User: The target is DNA polymerase beta from Chromatiaceae, possibly just one domain of it.

Target sequence: MQPTADNTRPPFDFSKLKARWAREQAETSAESSRLRDQVSREVPPILRRYGVGRAYLFGSIAEGRAHARSDVDLLVMDVPAAIYWDLRHDLEQALGRPLDLLTQDDDPVLVGKIIARGELIDGPHP

Starting antibody Fv, numbered sequentially along each chain: VH: EVQLVESGGGLVQPGGSLRLSCAASGFTSKYLSIHWVRQAPGKGLEWVAYINADVGRTSYADSVKGRFTISADTSKNTAYLQMNSLRAEDTAVYYCARGDEIRYKAGFFAYWGQGTLVTVSS VL: DIQMTQSPSSLSASVGDRVTITCRASQSIGSNLAWYQQKPGKAPKLLIYSASTLQSGVPSRFSGSGSGTDFTLTISSLQPEDFATYYCQQGLSYPITFGQGTKVEIK

Backbone model:
Amino acid sequence: MQPTADNTRPPFDFSKLKARWAREQAETSAESSRLRDQVSREVPPILRRYGVGRAYLFGSIAEGRAHARSDVDLLVMDVPAAIYWDLRHDLEQALGRPLDLLTQDDDPVLVGKIIARGELIDGPHP
Amino acid sequence: EVQLVESGGGLVQPGGSLRLSCAASGFTSKYLSIHWVRQAPGKGLEWVAYINADVGRTSYADSVKGRFTISADTSKNTAYLQMNSLRAEDTAVYYCARGDEIRYKAGFFAYWGQGTLVTVSS
Amino acid sequence: DIQMTQSPSSLSASVGDRVTITCRASQSIGSNLAWYQQKPGKAPKLLIYSASTLQSGVPSRFSGSGSGTDFTLTISSLQPEDFATYYCQQGLSYPITFGQGTKVEIK
Repeated sequence: MQPTADNTRPPFDFSKLKARWAREQAETSAESSRLRDQVSREVPPILRRYGVGRAYLFGSIAEGRAHARSDVDLLVMDVPAAIYWDLRHDLEQALGRPLDLLTQDDDPVLVGKIIARGELIDGPHP
Repeated sequence: EVQLVESGGGLVQPGGSLRLSCAASGFTSKYLSIHWVRQAPGKGLEWVAYINADVGRTSYADSVKGRFTISADTSKNTAYLQMNSLRAEDTAVYYCARGDEIRYKAGFFAYWGQGTLVTVSS
Repeated sequence: DIQMTQSPSSLSASVGDRVTITCRASQSIGSNLAWYQQKPGKAPKLLIYSASTLQSGVPSRFSGSGSGTDFTLTISSLQPEDFATYYCQQGLSYPITFGQGTKVEIK
């Protein structure tokens, strides 16, 4: 049944909209997997060189919704303040994109949520 | 008292060399990380070089790369800027600067020296 | 390199005026921005770090806002000691870069 004021219109066909949504979801999932693989390859050797603790991936990459311009979101434990700048720089150089680097010195509620729900990428399981 | 003191500025001919020193004192951290920032007369601030002696890192602005060398002596809490092949455009007040020990202040300059003037002129 | 562009280059204001200075980064820097005050013959002084956090000892009439590419320094009621040049600076990556400065002069 045509619900609009113009009875010559065909019914709205949602199949094109649904196909677009499915394609967009597949694209973000594939991009997230590629970025996750890069993080898992590039990050741990740098962290070991600095002697820092466990590392967790969080945010859009970990959640499977990253796009081409997504930042990398990491939590790294046991990071001395004096090396934070250099660690961030080396990680950004290796990843080729912006990094949001959190440490044990960030808001404890946020840190706790990331440890509970984030993807462990370096260090032993809790 | 936290303090940064530059020394070694002066008048030098084009093509000449000069070595600046930045003595750091009163910091609770045993890490020595120092930036050099310069300011030409009547102009803005330009970052020049960085050292973190404890992680072995140096970095330079493109305008000075290959001519300037930053180094440090951690036993004296002192950083040095060796300036070679000096040009007129290197004329500036040279400041040493340092961040605070707090993560949120990494990359920002909470501490500055008084500056030392370098004049490159025939 | 990340370019930092300040606006205006200079301004004239009276004691008690609200002053606003803007800074734009050529790419997103998140909150990795600082503001400095410099008086003639003196080293710069850190006012604001992490875009909006007031450095210890800086009067509360100074405030910073913004994230990403667009940032603002505000002086809520200009005082005689606030006539100076102000610089923004990104702290995200090498090379560290500054805005060209904003000179605040007495009207």

All structures and outcomes here are model predictions, and experiments might show something different.

What is the verdict on heavy-chain p.Gly99Phe + light-chain p.Asn32Lys?

Expert: Beneficial, by prediction, so this becomes the working design. Heavy-chain Gly99 in CDR-H3 has no lasting contact, whereas phenylalanine rests against target Trp85. Light-chain position 32 in CDR-L1 trades a hydrogen bond to target Arg88 for a positive charge beside it. Heavy-chain Tyr50 also leaves target Trp85, and light-chain Gly91 loses its backbone bond to target Arg88. The new aromatic packing is the likelier benefit, though neither change is tested alone.

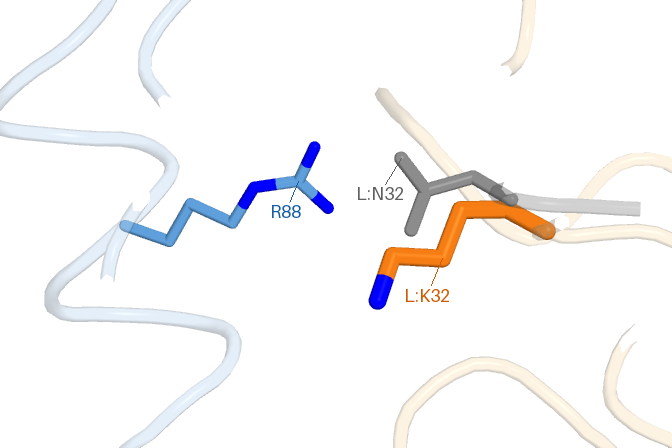
Light-chain p.Asn32Lys beside target Arg88, with the old side chain gray, the new one orange and target residues blue. These views use one predicted model apiece and draw its polar contacts as dashes; the text goes by what most predictions agree on, which may be fewer bonds.

User: What does heavy-chain p.Phe99Tyr + light-chain p.Ile96Met do to binding?

Expert: It weakens predicted binding and is dropped. Light-chain position 96 in CDR-L3 touches target Trp85 with either side chain, but heavy-chain Tyr99 loses the contact phenylalanine makes there. The added hydroxyl may fit poorly in that space.

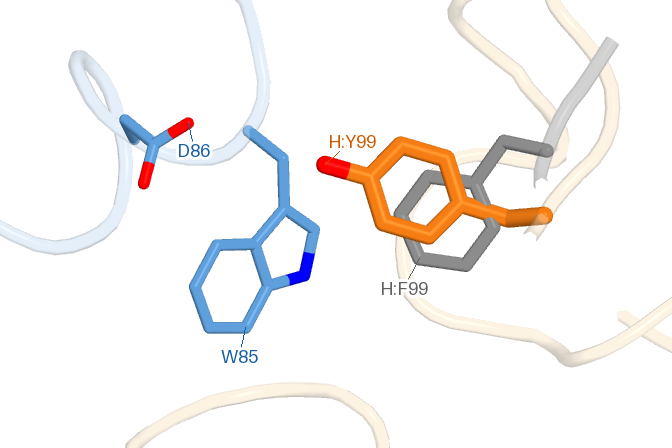
Heavy-chain p.Phe99Tyr with target Trp85 and Asp86.

User: Is heavy-chain p.Asn52Thr + p.Gly107Leu an upgrade over the working design?

Expert: No, it's a large predicted downgrade, and is discarded. Heavy-chain Asn52 in CDR-H2 hydrogen-bonds to target Asp86 and the backbone of target Ala82, while heavy-chain Gly107 in CDR-H3 just grazes target Trp85. The variant has no reliable pose, so its contacts are unknown. Threonine might miss those bonds, or leucine might crowd the loop.

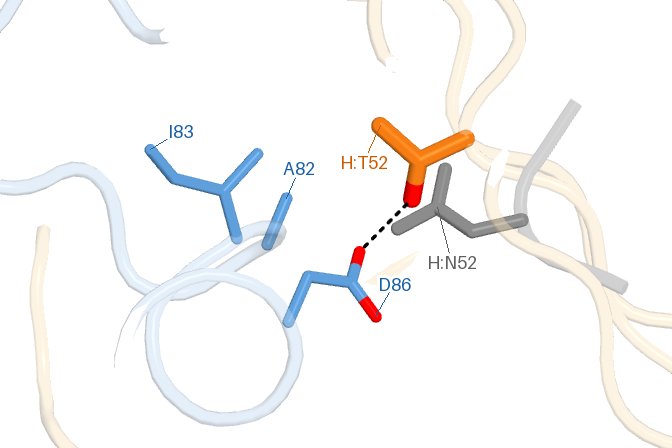
Heavy-chain p.Asn52Thr with target Ala82, Ile83 and Asp86.

User: Verdict on heavy-chain p.Tyr31Phe + light-chain p.Ile96Met?

Expert: Neutral in the predictions, so the working design stays. Heavy-chain Tyr31 in CDR-H1 lies against target Ala82, and phenylalanine also reaches target Pro80 and Ile83. Light-chain Met96 keeps the contact with target Trp85. Methionine seems tolerable, which points to heavy-chain Tyr99 as the earlier problem.

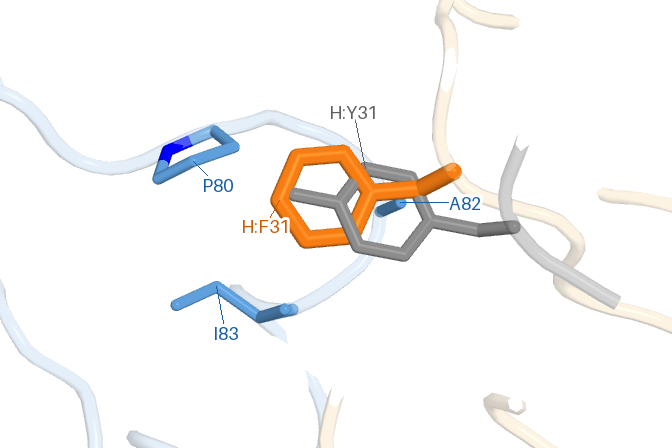
Heavy-chain p.Tyr31Phe with target Pro80, Ala82 and Ile83.

User: What does heavy-chain p.Tyr50Trp + light-chain p.Ile96Thr do to binding?

Expert: Nothing notable; predicted binding holds steady, and neither change is kept. In CDR-H2, tryptophan gives up heavy-chain Tyr50's hydrogen bond to target Asp86 but covers both that residue and target Trp85. Light-chain Thr96 still meets target Trp85. Light-chain Tyr94 also loses a bond to target Asp86, while heavy-chain His35, Asn52 and Ala106 gain packing that may compensate.

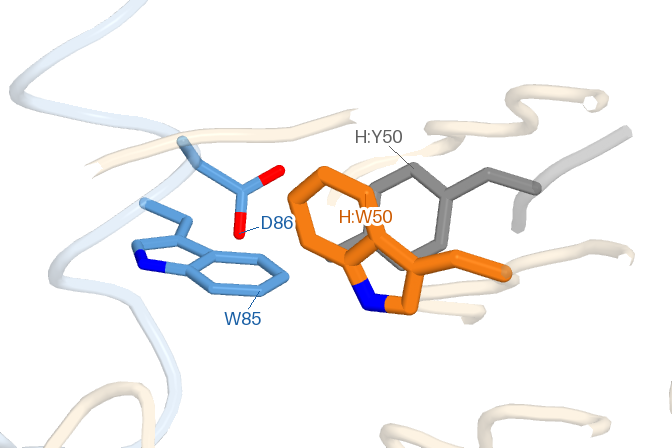
Heavy-chain p.Tyr50Trp with target Trp85 and Asp86.

User: Is heavy-chain p.Phe99Gly + p.Arg103Ile an upgrade?

Expert: No, it's a predicted sideways move and is not adopted. Returning heavy-chain position 99 to glycine removes its packing on target Trp85. Further along CDR-H3, isoleucine replaces an unengaged arginine and settles against target Ala81 and Tyr84. One hydrophobic contact may be paying for the other.

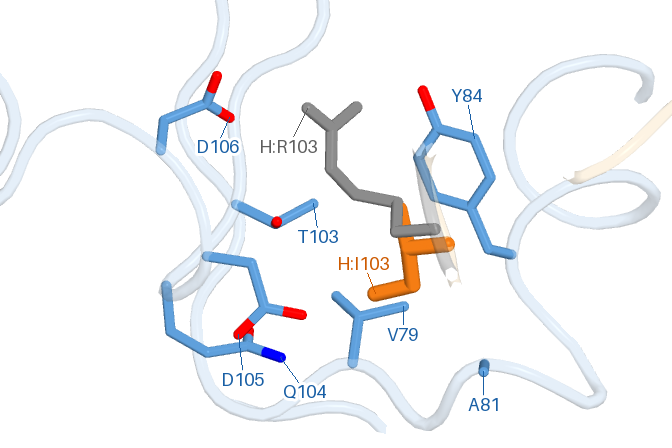
Heavy-chain p.Arg103Ile with target residues including Ala81 and Tyr84.

User: Verdict on heavy-chain p.Arg57Leu + light-chain p.Gly91Asn?

Expert: Predicted to be neutral, so the working design stands. Heavy-chain Arg57 in CDR-H2 forms salt bridges with target Asp86 and Asp90, whereas leucine only packs against target Tyr50 and Asp86. In CDR-L3, light-chain Asn91 lies against target Trp85, and its backbone bonds to target Arg88 instead of Trp85. The pose shifts, with heavy-chain Tyr104 and Lys105 bonding to target Asp105 and Thr103 respectively, perhaps offsetting the lost bridges.

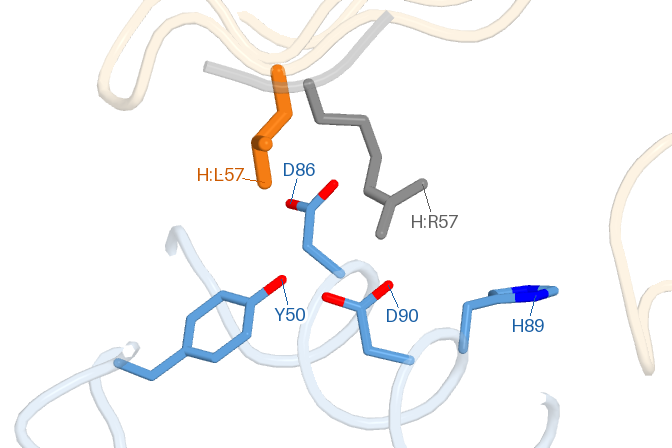
Heavy-chain p.Arg57Leu with target Tyr50, Asp86, His89 and Asp90.

User: What does heavy-chain p.Arg103Asn + light-chain p.Leu92Arg do to binding?

Expert: It strengthens predicted binding, and both changes join the working design. Light-chain Leu92 in CDR-L3 only brushes target Trp85 and Arg88. Arginine forms a salt bridge with target Glu92 and a backbone hydrogen bond to target Arg88, plausibly outweighing the like charge of the latter.

Heavy-chain position 103 has no stable contact before or after, but heavy-chain Tyr104 and Lys105 gain bonds to target Asp105 and Thr103, so either change could contribute. Light-chain Gly91 and Tyr94 lose bonds to target Trp85 and Asp86.

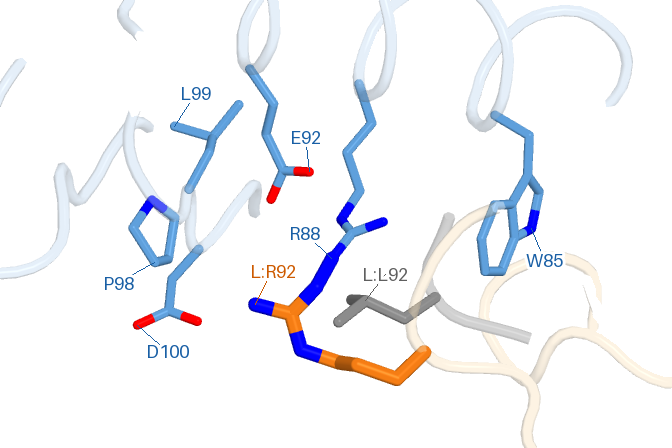
Light-chain p.Leu92Arg with target residues including Trp85, Arg88 and Glu92.

User: Is heavy-chain p.Ser29Asp + p.Phe99Val an upgrade?

Expert: No, predicted binding falls sharply, and the pair is dropped. Heavy-chain position 29 in CDR-H1 loses a faint touch on target Ala82, and light-chain Lys32 comes close to the like-charged target Arg88. Heavy-chain Val99 no longer reaches target Trp85, probably being too short, and no new packing replaces that contact.

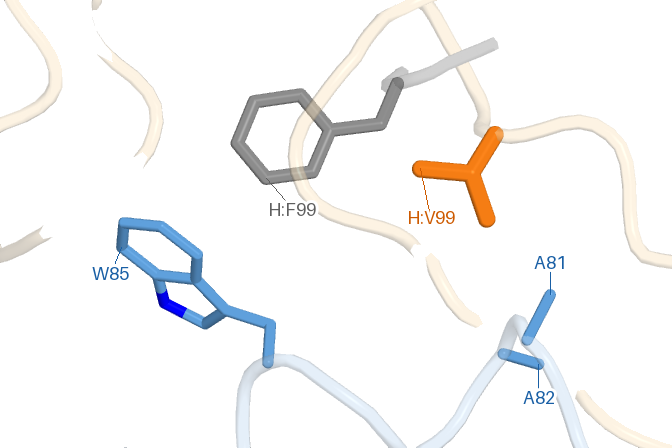
Heavy-chain p.Phe99Val with target Ala81, Ala82 and Trp85.

User: Verdict on heavy-chain p.Lys105Arg + p.Gly107Tyr?

Expert: Detrimental, by prediction, so neither is kept. Heavy-chain Lys105 in CDR-H3 lies against target Tyr84 and Thr103, hydrogen-bonds to the latter and forms a salt bridge with target Asp106. Arginine retains only the bridge, adding a bond to the backbone of target Asp105. Heavy-chain Tyr107 packs and hydrogen-bonds with target Tyr84, but its bulk may disturb the loop.

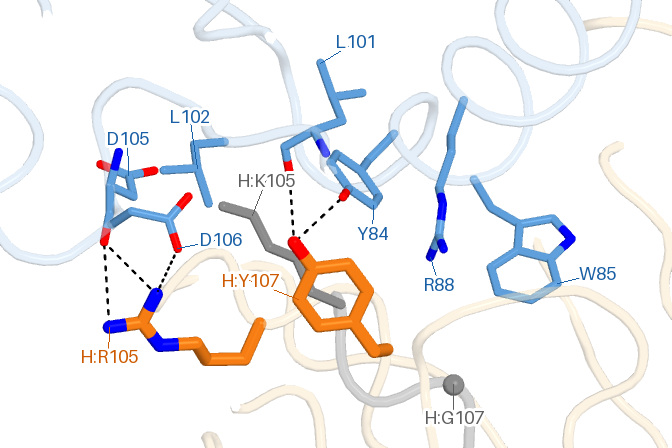
Heavy-chain p.Lys105Arg + p.Gly107Tyr with target residues including Tyr84, Trp85, Asp105 and Asp106.

User: What does heavy-chain p.Tyr50Phe + p.Gly107Ser do to binding?

Expert: It greatly weakens predicted binding and is set aside. Heavy-chain Phe50 still touches target Asp86 but cannot hydrogen-bond to it, and lacks the extra packing that tryptophan offers. Heavy-chain Ser107 now presses against target Trp85, and light-chain Arg92 switches its salt bridge from target Glu92 to Asp100. Either change could be responsible.

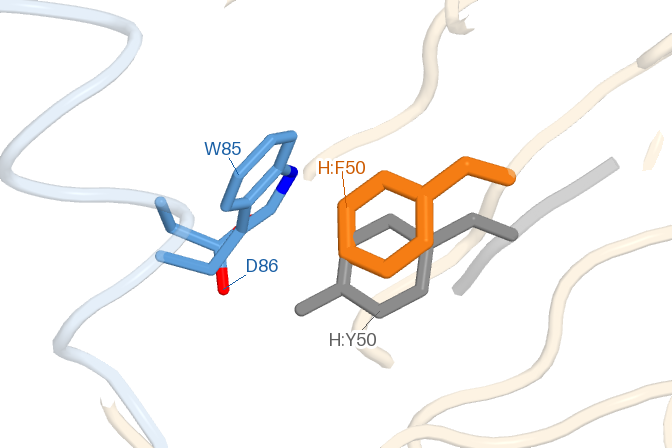
Heavy-chain p.Tyr50Phe with target Trp85 and Asp86.

User: Is heavy-chain p.Gly107Lys + light-chain p.Tyr94Asn an upgrade?

Expert: No, it's a predicted downgrade, leaving the working design as it is. Heavy-chain Lys107 packs against target Trp85, which glycine only skims. In CDR-L3, light-chain Asn94 exchanges tyrosine's packing on target Trp85 and His89 for a hydrogen bond to that histidine. Light-chain Arg92 also loses its bonds to target Arg88 and Glu92. A polar contact may be a poor substitute for covering these rings, though the lysine could also be at fault.

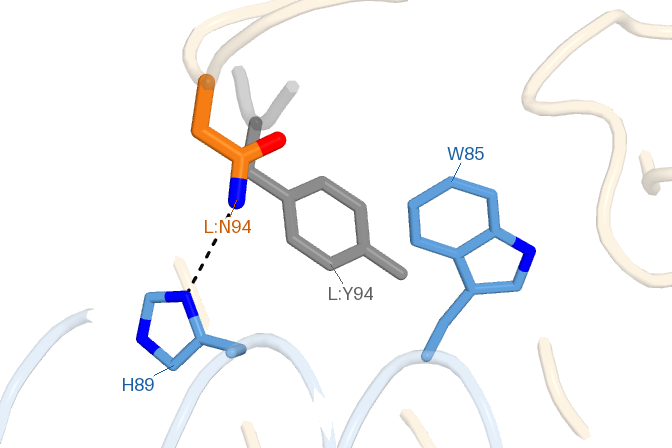
Light-chain p.Tyr94Asn with target Trp85 and His89.

User: Verdict on heavy-chain p.Gly56Asp + light-chain p.Tyr94Pro?

Expert: Beneficial in the predictions, making this the working design. Light-chain Pro94 preserves the packing on target Trp85 and His89 and may stiffen CDR-L3. Heavy-chain position 56 in CDR-H2 makes no lasting contact either way.

Elsewhere, heavy-chain Arg57 bonds to target Tyr50, heavy-chain Ile102 meets target Asp105, and heavy-chain Asn103 bonds to the backbone of target Val79. Heavy-chain Tyr104 loses its packing on target Ala81 and Tyr84 and its bond to target Asp105. The benefit may be indirect and cannot be assigned to one change.

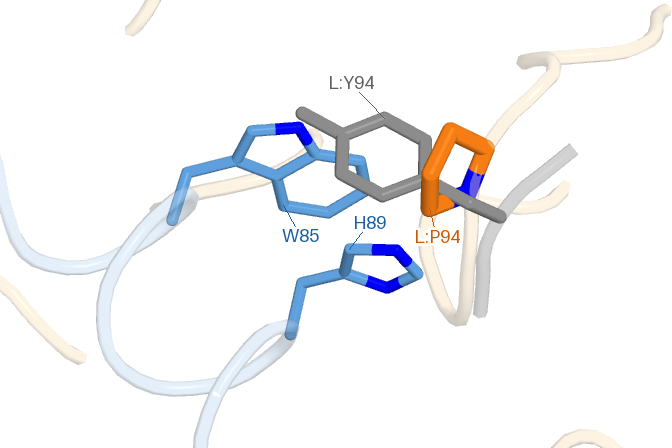
Light-chain p.Tyr94Pro with target Trp85 and His89.

User: What does heavy-chain p.Val55Ile + p.Tyr104Pro do to binding?

Expert: It weakens predicted binding considerably and is discarded. In CDR-H2, isoleucine keeps valine's contacts with target Tyr50 and Asp86 and adds target Ile83. In CDR-H3, proline touches target Ala81 where tyrosine touches target Asp105. The pose moves, and heavy-chain Arg57 loses its bond to target Tyr50 and its bridge to target Asp86, engaging target His89 instead. Proline may be reshaping CDR-H3.

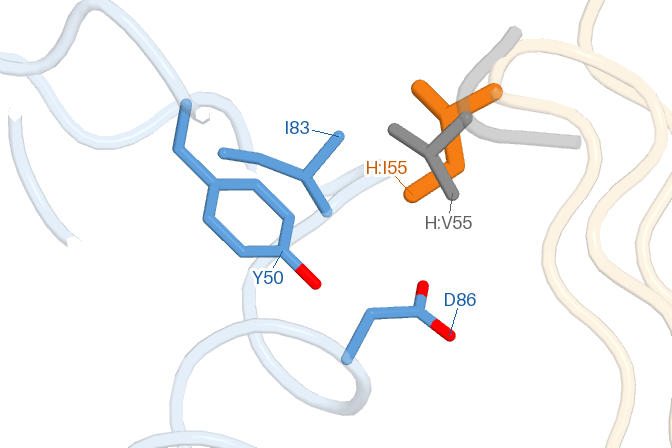
Heavy-chain p.Val55Ile with target Tyr50, Ile83 and Asp86.

User: Is heavy-chain p.Val55Ile + p.Phe108Tyr an upgrade?

Expert: No, it's a steep predicted downgrade and is not kept. Heavy-chain Ile55 touches target Tyr50 and Asp86 just as valine does, and heavy-chain position 108 in CDR-H3 has no steady contact with either ring. Yet heavy-chain Ile102 leaves target Asp105, and heavy-chain Asn103 leaves target Val79 and Thr103. Local contacts do not explain these losses.

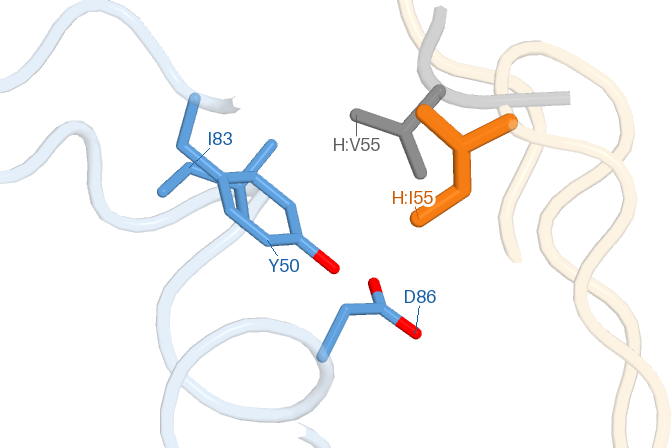
Heavy-chain p.Val55Ile with target Tyr50, Ile83 and Asp86.

User: Verdict on heavy-chain p.Asp54Leu + p.Phe108Tyr?

Expert: Strongly detrimental, by prediction, so the working design is unchanged. Heavy-chain Asp54 in CDR-H2 has no stable contact, and leucine merely grazes target Ala82 and Ile83. Heavy-chain Tyr108 again stays off the target, and the same heavy-chain Ile102 and Asn103 contacts vanish. That repetition suggests the added hydroxyl unsettles CDR-H3 from within.

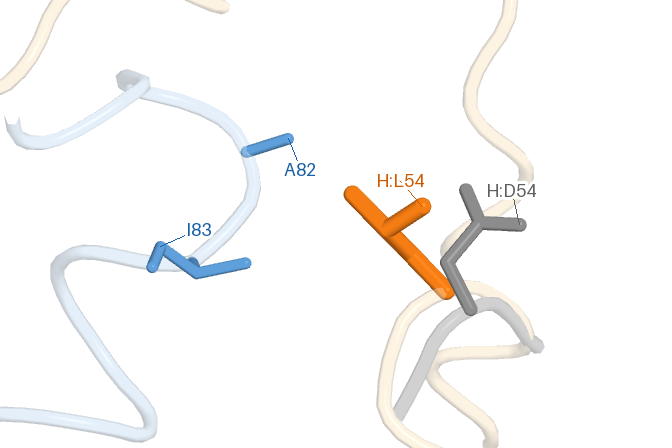
Heavy-chain p.Asp54Leu with target Ala82 and Ile83.

User: What does heavy-chain p.Ile102Asp + p.Tyr104Pro do to binding?

Expert: It markedly weakens predicted binding and is dropped. Both heavy-chain residues lose their packing on target Asp105: aspartate has no steady partner and may be repelled, while proline meets target Ala81. The pose shifts again. Heavy-chain Lys105 gains contacts with target Tyr84, Thr103 and Asp106, but heavy-chain Arg57 loses its bond to target Tyr50 and its bridge to target Asp86. Proline is the shared suspect.

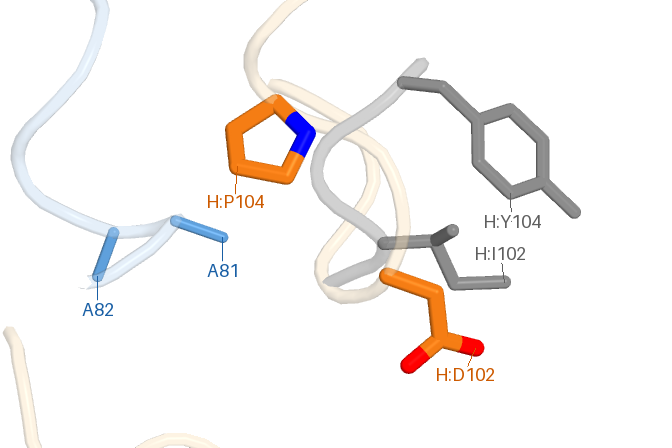
Heavy-chain p.Tyr104Pro + p.Ile102Asp with target Ala81 and Ala82, the old binder overlaid on the new pose.

User: Which design is best overall, and what does this target want?

Expert: The best carries heavy-chain p.Gly56Asp + p.Gly99Phe + p.Arg103Asn and light-chain p.Asn32Lys + p.Leu92Arg + p.Tyr94Pro. It is predicted to bind far better than the start, with moderate confidence in the interface.

Final sequence: VH: EVQLVESGGGLVQPGGSLRLSCAASGFTSKYLSIHWVRQAPGKGLEWVAYINADVDRTSYADSVKGRFTISADTSKNTAYLQMNSLRAEDTAVYYCARFDEINYKAGFFAYWGQGTLVTVSS VL: DIQMTQSPSSLSASVGDRVTITCRASQSIGSKLAWYQQKPGKAPKLLIYSASTLQSGVPSRFSGSGSGTDFTLTISSLQPEDFATYYCQQGRSPPITFGQGTKVEIK

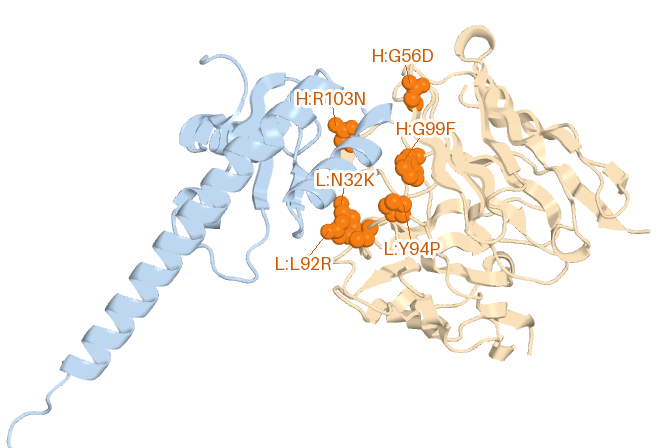
The final complex, with the target pale blue, the binder pale orange and side chains that differ from the start as orange spheres.

The predictions favor nonpolar cover for target Trp85, supplied by heavy-chain Tyr50 and Phe99 and light-chain Pro94 and Ile96, with the proline also covering target His89. Heavy-chain Tyr31 provides an aromatic ring against target Pro80, Ala82 and Ile83.

Around that core, they favor hydrogen-bond donors and positive charges facing the acidic residues. Heavy-chain Tyr50 and Asn52 bond to target Asp86, heavy-chain Arg57 bridges target Asp86 and Asp90, and light-chain Arg92 pairs with target Glu92. Light-chain backbone at positions 91 and 92 holds target Arg88. In CDR-H3, the small, polar Asn103 bonds to target Val79, Ala81, Thr103 and Asp105, while heavy-chain Ile102 and Tyr104 rest against target Asp105.

They disfavor heavy-chain variants that replace Gly107, put tyrosine or valine at 99, or introduce Ile55, Pro104 or Tyr108. Since every change comes paired with another, these are patterns rather than isolated effects, but together they favor covering target Trp85 and pairing with its acidic neighbors while preserving the shape of CDR-H3.